# Side-chain requirements for a minibinder against ribosomal protein uS5c

A protein surface that mixes small hydrophobic side chains with charged ones poses a problem of fit. A binder must cover the nonpolar groups closely enough to exclude water while leaving nearby charges solvated or paired. The site considered here, on small ribosomal subunit protein uS5c from *Emiliania huxleyi*, is of this kind, with valines on strand and helix lying among arginines and acidic residues.

Target sequence: MVDRKRNYKDRDNRVEWEERVVSVQRVTKVVKGGKKLSFRAVVVVGDQQGKVGVGVGKASDVSTAVRKGVTDGKKNVITVPLTSSNSIPHKINGRFGAAKLVLRPSAPGCGVIAGGAPRIVLELAGIKNILSKQLGSNSLLNNARATIDGLSNLRTFVA

Starting sequence of the 92-residue minibinder: RRVSLPPDLSLEEKKERAREFVEAIRGSRSVRMRAYRDDDGNYVLVVRDDRGNRLVVRARTKEDANEMAFFISEQIHQYPQINFRFDPDELQ

Folding the sequences together gives this model.
């Protein structure tokens, strides 16, 4: 019956993950008889060495929502092919829902030029030099996921 | 700066004090928030930045603590340069 003998930071958490909360939102559901409140947390996890993921957690309290978001993000990790200048190898568009953005490589020293949610994703991926422009929805979650979509489609081949 | 907000302070006053605290730390690079329950049964939020500033918010109910956690998160996100973490398992 009792099979869990170990502490639970996570299952196989051998990588040094950084975690950042992108947003916490109240989610109100109108049902027969009133309103039901919960919280939705959007979290980015990354190792700053090319691996990054976006997660969403929902719970009746904020702490649990964030914890669920971290777990979810670690399940949705991608690997970004970073250049020697800590940028991306080529221009790419990312989309998720109504969110759309353009990611462009930039020179060393330019920094990460991005809106809030995309910036967090790019930084936790280990990108130090990139230009981005949001072209669609202002949704924090969808823009974080659109960033992941763009990064996941980058090509490692450059010759 | 160190600020401690007692459990019986009104929610409106807690929000104003928290807003002022977050504005005062807007130059910080990182902020962590933790949540736990104290021995008296209060719901406690601890917010710290990377410069030694600290806000402690105590609430009698889970609903008020969640409202404060949400409010503080909204205030921090007005300053997108701040790296915000929520770390619910740090306490022993």
């Amino acid at each position: 019956m009792v099979d869990r003998k170990r502490n639970y930071k996570d299952r196989d958490n051998r990588v040094e993950w950084e975690e950042r909360v992108v947003s916490v939102q109240r989610v109100t559901k109108v049902v027969k008889g009133g309103k039901k409140l919960s919280f939705r947390a959007v979290v980015v996890v990354g190792d700053q060495q090319g691996k990054v993921g976006v997660g969403v957690g929902k719970a009746s309290d904020v702490s649990t929502a964030v914890r669920k978001g971290v777990t979810d993000g670690k399940k949705n990790v991608i690997t970004v092919p970073l250049t020697s200048s800590n940028s991306i190898p080529h221009k790419i568009n990312g989309r998720f829902g109504a969110a759309k953005l353009v990611l462009r490589p930039s020179a060393p020293g330019c920094g990460v030029i991005a809106g809030g949610a995309p910036r967090i994703v790019l930084e936790l991926a280990g990108i130090k030099n990139i230009l981005s422009k949001q072209l669609g929805s202002n949704s924090l979650l969808n823009n974080a996921r659109a960033t992941i979509d763009g990064l996941s489609n980058l090509r490692t081949f450059v010759a | 700066r160190r600020v401690s907000l007692p459990p019986d302070l009104s929610l409106e006053e807690k929000k104003e004090r928290a807003r002022e605290f977050v504005e005062a730390i807007r130059g910080s690079r990182s902020v962590r928030m933790r949540a736990y329950r104290d021995d008296d049964g209060n719901y406690v939020l601890v917010v710290r930045d990377d410069r030694g500033n600290r806000l402690v918010v105590r609430a009698r109910t889970k609903e008020d603590a969640n409202e404060m956690a949400f409010f503080i998160s909204e205030q921090i996100h007005q300053y997108p340069q701040i790296n915000f973490r929520f770390d619910p398992d740090e306490l022993q």

At each step, a script introduced mutations into the best design so far, termed the template. All structures were computed, and every effect reflects how a structure prediction model rated the interface, with nothing measured experimentally. Mutations always refer to the binder, and target residues are identified as such.

## 1. A35L/H77W/N83S

The first step changed A35 in the second strand, H77 in the second helix and N83 in the fifth strand. None had assignable contacts, because the starting design could not be placed reliably on the target. Predicted binding was reduced, and the start remained the template. The variant's placement was also uncertain, leaving no structural explanation.

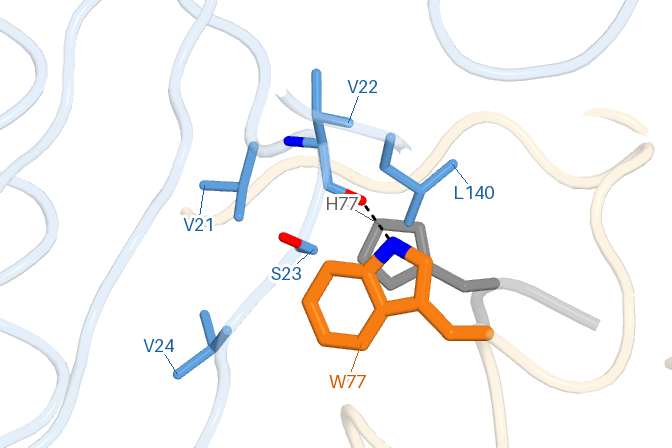
H77W is shown near target V21, V22, S23 and V24, with the old side chain gray, the new one orange and target residues blue. Only one of the repeated predictions is pictured each time, with dashes for its possible hydrogen bonds; the description keeps to bonds found in a majority of the models.

## 2. N83A/F86I

Two fifth-strand residues, neither with defined contacts, were exchanged for smaller ones. Predicted binding was greatly improved, and the variant became the template. A well-defined complex emerged, with A83 against target R20 and I86 against target V21 and V66. Smaller side chains may have let the strand approach the target, although this step did not separate their contributions.

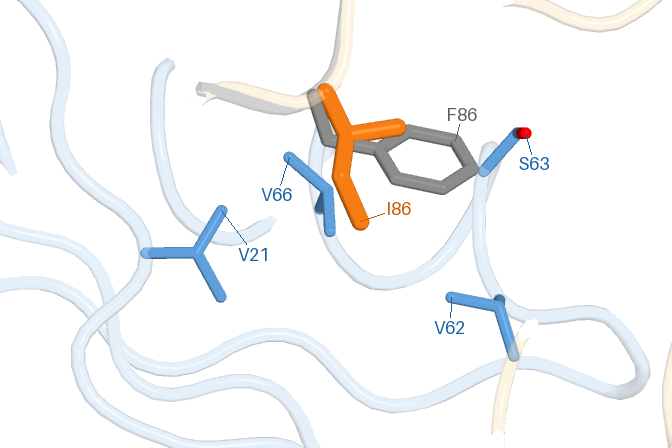
F86I is shown with target V21, V62, S63 and V66.

## 3. M68L/I82L/F84L

Leucine replaced helix residue M68 and loop residue I82, neither in consistent contact with the target, and strand residue F84, which touched target V21 and shared a backbone hydrogen bond with it. The combination improved predicted binding and was carried forward. L84 preserved both interactions, L68 and L82 found no stable partners, and binder A69 lost contact with target V62. These contacts did not explain the gain or single out a mutation.

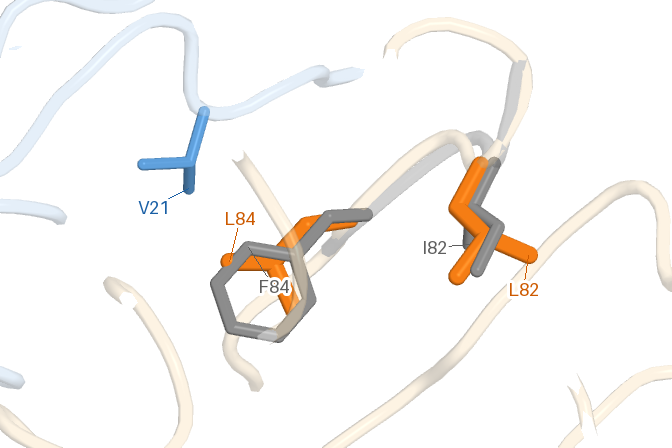
F84L and I82L are shown with target V21.

## 4. H77W

In the template, H77 lay against target V21, V22 and S23 and hydrogen-bonded to the backbone of both valines. With tryptophan in its place, predicted binding was sharply reduced, and the mutation was discarded. No reliable binding orientation remained, suggesting that the indole was too bulky for the space between binder helix and target strand.

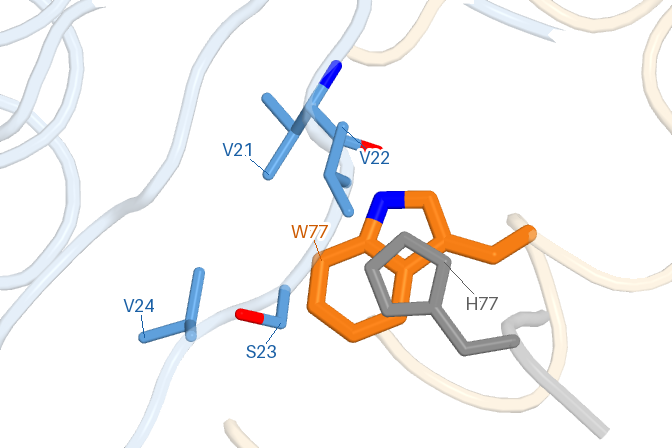
H77W is shown beside target V21 through V24.

## 5. N66H

Histidine replaced helix residue N66, which contacted target F39 and D61 and hydrogen-bonded to the backbone of target S60 and V62. Predicted binding was greatly reduced, so asparagine was retained. The complex became poorly defined, perhaps because a rigid ring could not fit so close to the target backbone.

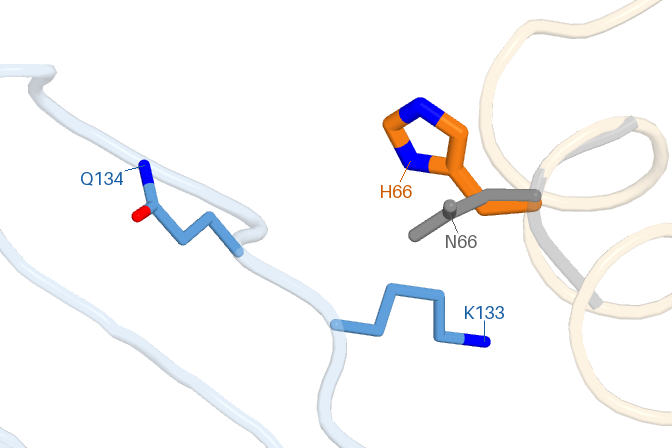
N66H is shown with target K133 and Q134, with the old binder superimposed on the new pose.

## 6. F70Q

The ring of helix residue F70 rested against target V24, Q25, R26 and F39. Exchanging it for glutamine reduced predicted binding, and the template was kept. The binder adopted a different pose in which Q70 had no persistent target contact. A flexible, polar amide was probably a poor substitute for a broad nonpolar face beside valine and phenylalanine.

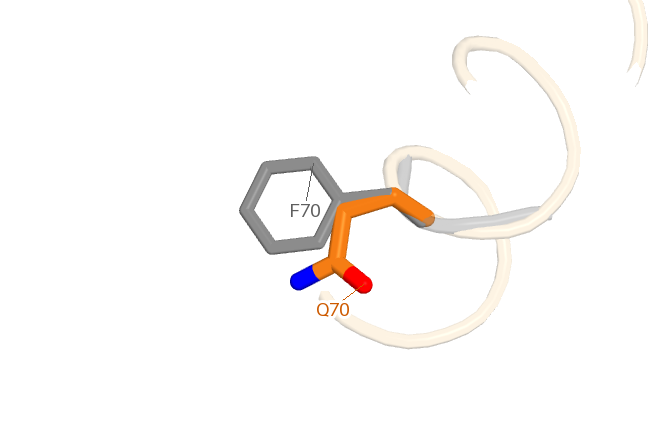
F70Q is shown with the old binder overlaid on the new pose and no target residue near enough to draw.

## 7. F70V/R85Y/D89I

This step altered the same phenylalanine together with R85, which formed a salt bridge with target E19, and loop residue D89, which hydrogen-bonded to target S63. Predicted binding was strongly reduced, and none of the mutations was kept. The binder could no longer be positioned with confidence. Losing the ring, the charge pair or the hydrogen bond could each have contributed.

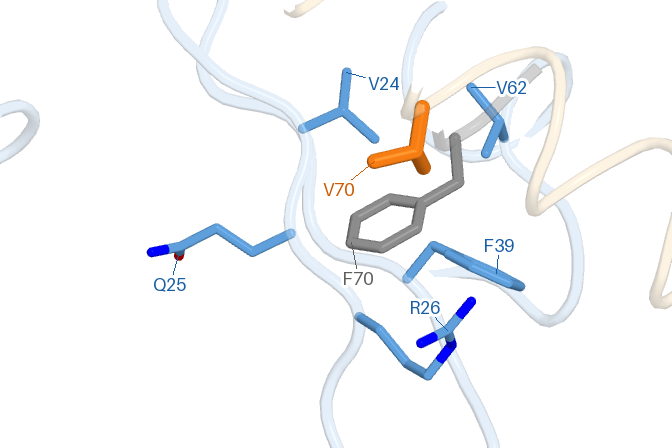
F70V is shown with target V24, Q25, R26, F39 and V62.

## 8. I86F

Position 86 was returned to its starting phenylalanine. The isoleucine had contacted target V21, S63 and V66 and made a backbone hydrogen bond to target R67. The reversion greatly reduced predicted binding and was rejected.

F86 still reached target V21, V66 and R67, but touched V62 in place of S63. Binder K62 and A69 gained contacts with target D61 and V62, respectively, whereas H77 lost target V22 and S23, and D89 lost its hydrogen bond. The larger ring appeared to disturb the fit well beyond its own position.

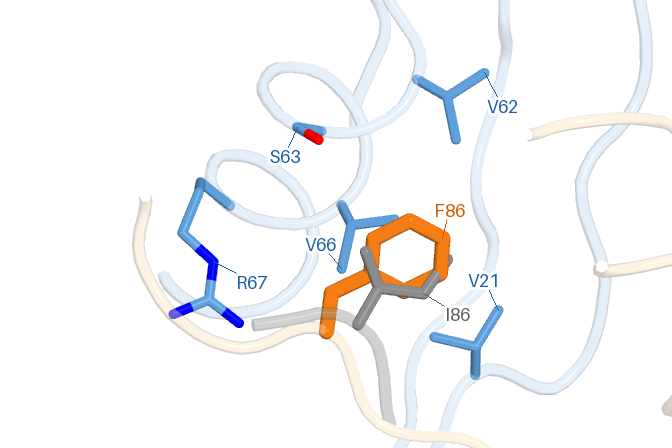
I86F is shown among target V21, V62, S63, V66 and R67.

## 9. N66F/F70V

Two residues a helical turn apart were changed: N66, which bonded to the target backbone, and F70, which covered target V24 through R26. Both also touched target F39. A large reduction in predicted binding followed, and the template stood. No dependable pose was obtained. Crowding at 66 and lost coverage at 70 were both plausible causes.

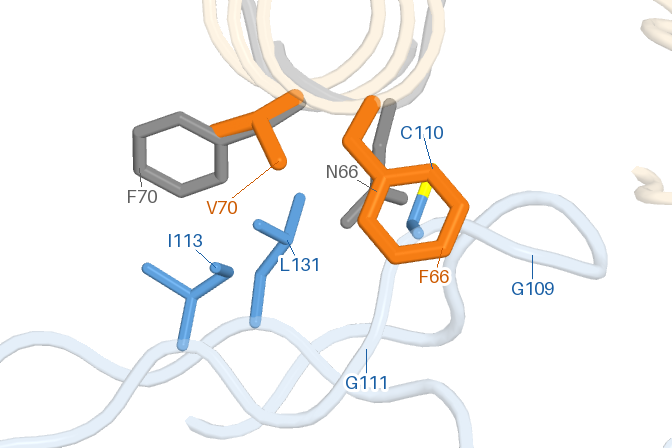
F70V and N66F are shown near target G109, C110, G111, I113 and L131, with the old binder laid over the new pose.

## 10. F70W/L84R/I86W

Larger residues replaced F70, beside target V24 and F39, and L84 and I86, which both met target V21. Predicted binding was severely reduced, and the variant was set aside. Its position on the target was uncertain. The tryptophans may have overfilled the interface, and arginine may have brought charge into nonpolar surroundings, but these effects could not be separated.

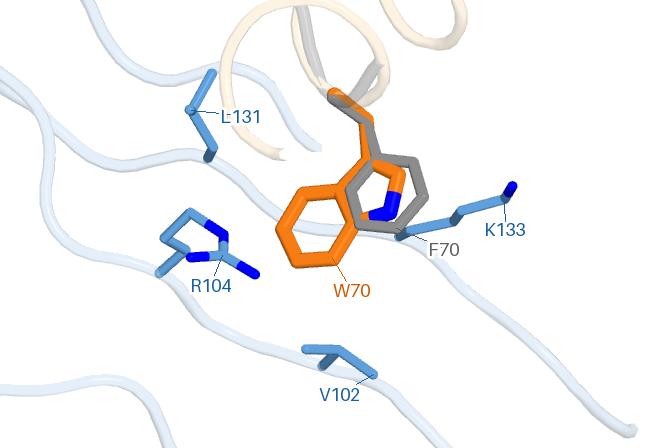
F70W is shown near target V102, R104, L131 and K133, with the old binder aligned to the new pose.

## 11. A83E

Glutamate replaced A83, whose only target neighbour in contact was R20. Predicted binding was greatly reduced, and alanine stayed. Although glutamate can pair with arginine, no convincing complex formed. The longer side chain may have been hard to accommodate, and nearby target E123 may have repelled its charge.

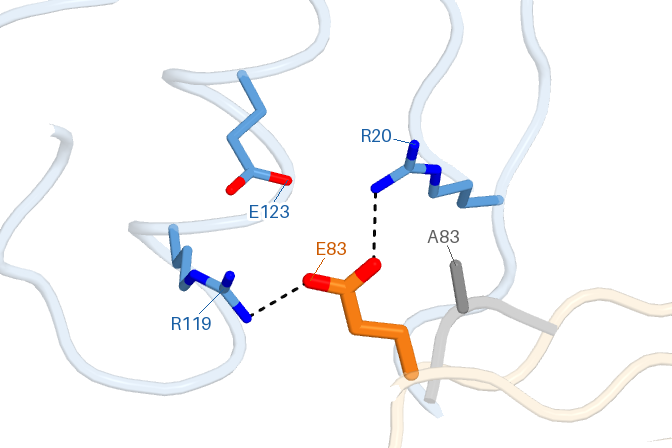
A83E is shown with target R20, R119 and E123.

## 12. H77I

Isoleucine was introduced at H77, removing the imidazole that lay along target V21 through S23 and hydrogen-bonded to that strand's backbone. Predicted binding was improved, making this the new template. I77 touched target V22 and S23, while binder A69 regained target V62 and N66 lost its hydrogen bond to that valine. The histidine's hydrogen bonds thus seemed dispensable, with a moderately sized aliphatic group better suited to this valine-rich strand.

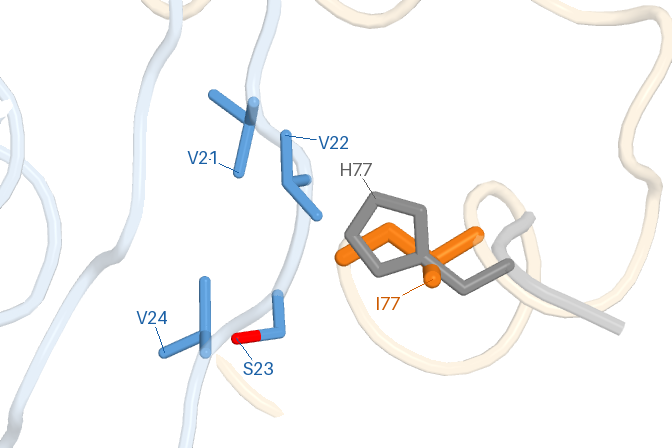
H77I is shown alongside target V21, V22, S23 and V24.

## 13. I86F

Phenylalanine was tested at 86 in the updated template, where isoleucine still met target V21, S63, V66 and R67. Predicted binding was again greatly reduced, and I86 was retained.

The pose shifted, leaving F86 against target V21 and V62. Despite some new contacts along the binder helix, F70 lost target V24, A83 lost target R20, and the backbone hydrogen bond between L84 and target V21 disappeared. Together, the reversions suggested that the ring prevented close seating and that F86I had contributed to the gain in step 2.

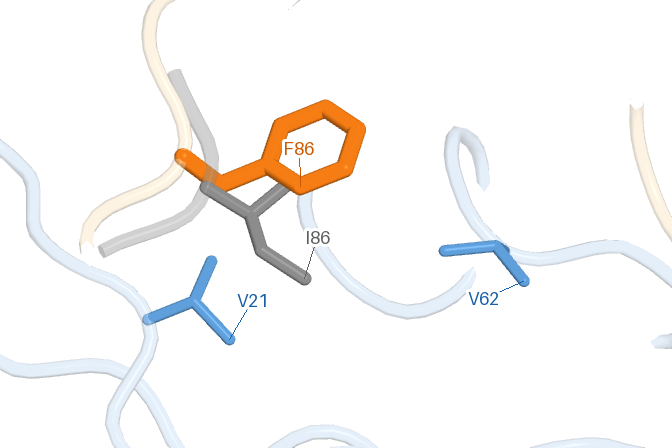
I86F is shown with target V21 and V62, with the old binder superimposed on the new pose.

## 14. E67Y/I86E

Tyrosine replaced helix residue E67, the salt-bridge partner of target R26, and glutamate replaced I86 beside target V21 and V66. The pair sharply reduced predicted binding and was dropped.

Y67 only grazed target R26. E86 contacted target E19, R67 and V70, making a backbone hydrogen bond to E19 but also bringing like charges together. Target E19 gained a salt bridge with binder R32 and lost the one with R85. Both disrupted charge pairing and lost hydrophobic contact probably played a part.

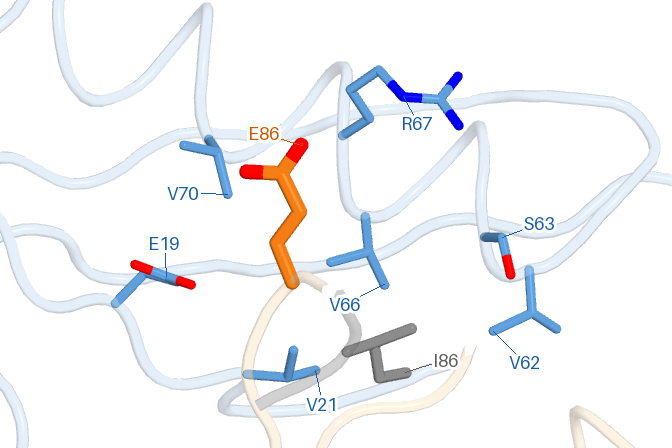
I86E is shown with surrounding target residues including E19, V21, V66, R67 and V70.

## 15. I77L

I77, in contact with target V22 and S23, was changed to its isomer leucine. This improved predicted binding, and the mutation entered the template. L77 kept both contacts and also reached target V21. Since size and hydrophobicity hardly changed, the benefit likely came from shape, as leucine branches farther from the backbone. Its greater preference for helices may also have helped.

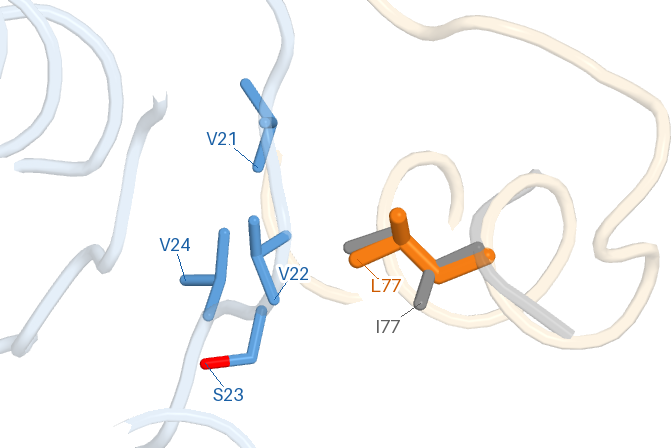
I77L is shown against target V21 through V24.

## 16. N66A/E67D

Adjacent helix residues were shortened: N66, by now touching only target D61, and E67, paired with target R26. Predicted binding was essentially unchanged, so the template was not replaced.

A66 contacted target F39, and D67 maintained the salt bridge. Nearby contacts were redistributed, with target V62 passing from binder A69 to F70, and L77 exchanging target V22 for V24. A small residue at 66 and a shorter acid at 67 appeared acceptable, at least together.

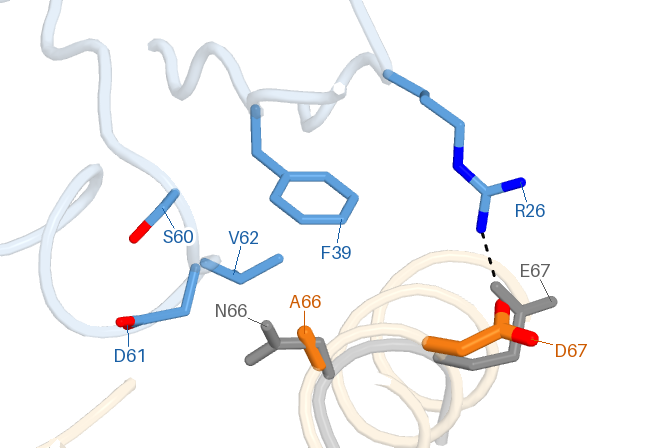
N66A and E67D are shown with target R26, F39, S60, D61 and V62.

## 17. L82D

Aspartate replaced loop residue L82, which made only marginal contact with target R20. Predicted binding was greatly reduced, and leucine was kept. The variant had no reliable pose, which the loss of so slight a contact could not explain. Because both isoleucine and leucine had supported a defined complex, a hydrophobic residue here may help organize the binder's own loop.

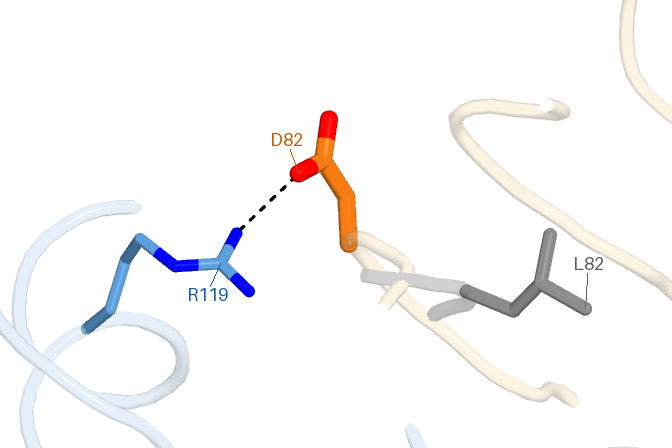
L82D is shown near target R119, with the old binder overlaid on the new pose.

## 18. A83D

The methyl group of A83, next to target R20, was extended with a carboxylate. Predicted binding was reduced, and the mutation was not adopted. D83 formed salt bridges with target R20 and R119 but approached the like charge of target E123. Binder R85 switched its salt bridge from target E19 to E18, and P80 lost its backbone hydrogen bond to target R20. Repulsion and rearrangement apparently outweighed the new charge pairs.

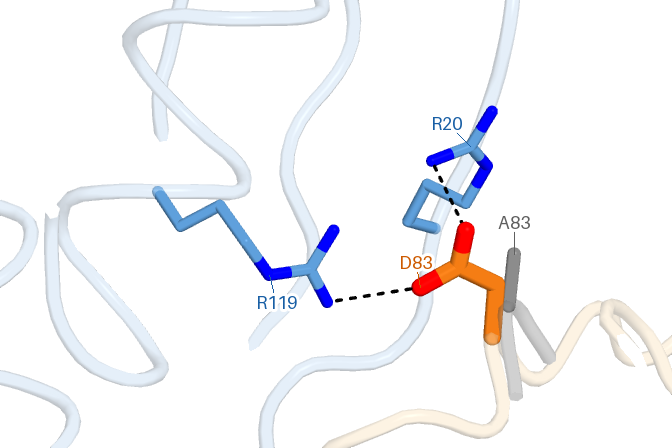
A83D is shown with target R20 and R119.

## 19. A83W

Tryptophan placed a large aromatic group where A83 had met target R20. Predicted binding was reduced, leaving the template as it was. W83 touched target R20, I120, E123 and L124, yet P80 again lost its hydrogen bond and L77 lost target V22. As with the acidic replacements, added bulk at 83 seemed to cost more than it contributed.

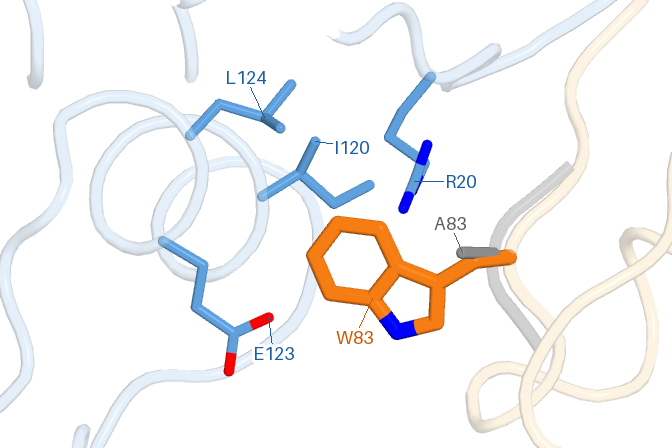
A83W is shown among target R20, I120, E123 and L124.

## The resulting design and its interface

The best design was the template established in step 15. It carried M68L/H77L/I82L/N83A/F84L/F86I, had a confidently modelled interface, and showed greatly improved predicted binding relative to the start.

Final sequence: RRVSLPPDLSLEEKKERAREFVEAIRGSRSVRMRAYRDDDGNYVLVVRDDRGNRLVVRARTKEDANELAFFISEQILQYPQLALRIDPDELQ

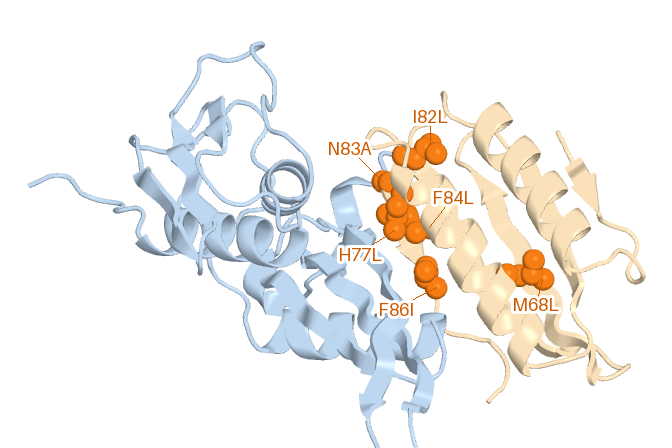
The whole final complex is shown with the target pale blue, the binder pale orange and side chains that differ from the start as orange spheres.

The predictions favored a helix and a strand that cover the target's valines with closely fitted hydrophobic side chains. On the helix, this meant phenylalanine at 70 against target V24 through R26 and F39, and leucine at 77, ahead of isoleucine and histidine, along target V21 through S23. On the strand, it meant isoleucine at 86 against target V21 and V66, a residue as small as alanine at 83, and a backbone hydrogen bond from 84 to target V21.

Around this core, the favored design paired an acid at 67 with target R26, R85 with target E19, and D89 with target S63, although none of these was tested alone. Position 66 accepted asparagine or, alongside E67D, alanine.

The predictions disfavored rings at 66, tryptophan at 77, phenylalanine at 86, glutamine at 70, aspartate at 82, and acidic or bulky residues at 83. Overall, they favored side chains that fit the available space and preserve neighbouring interactions over larger ones that reach additional target residues.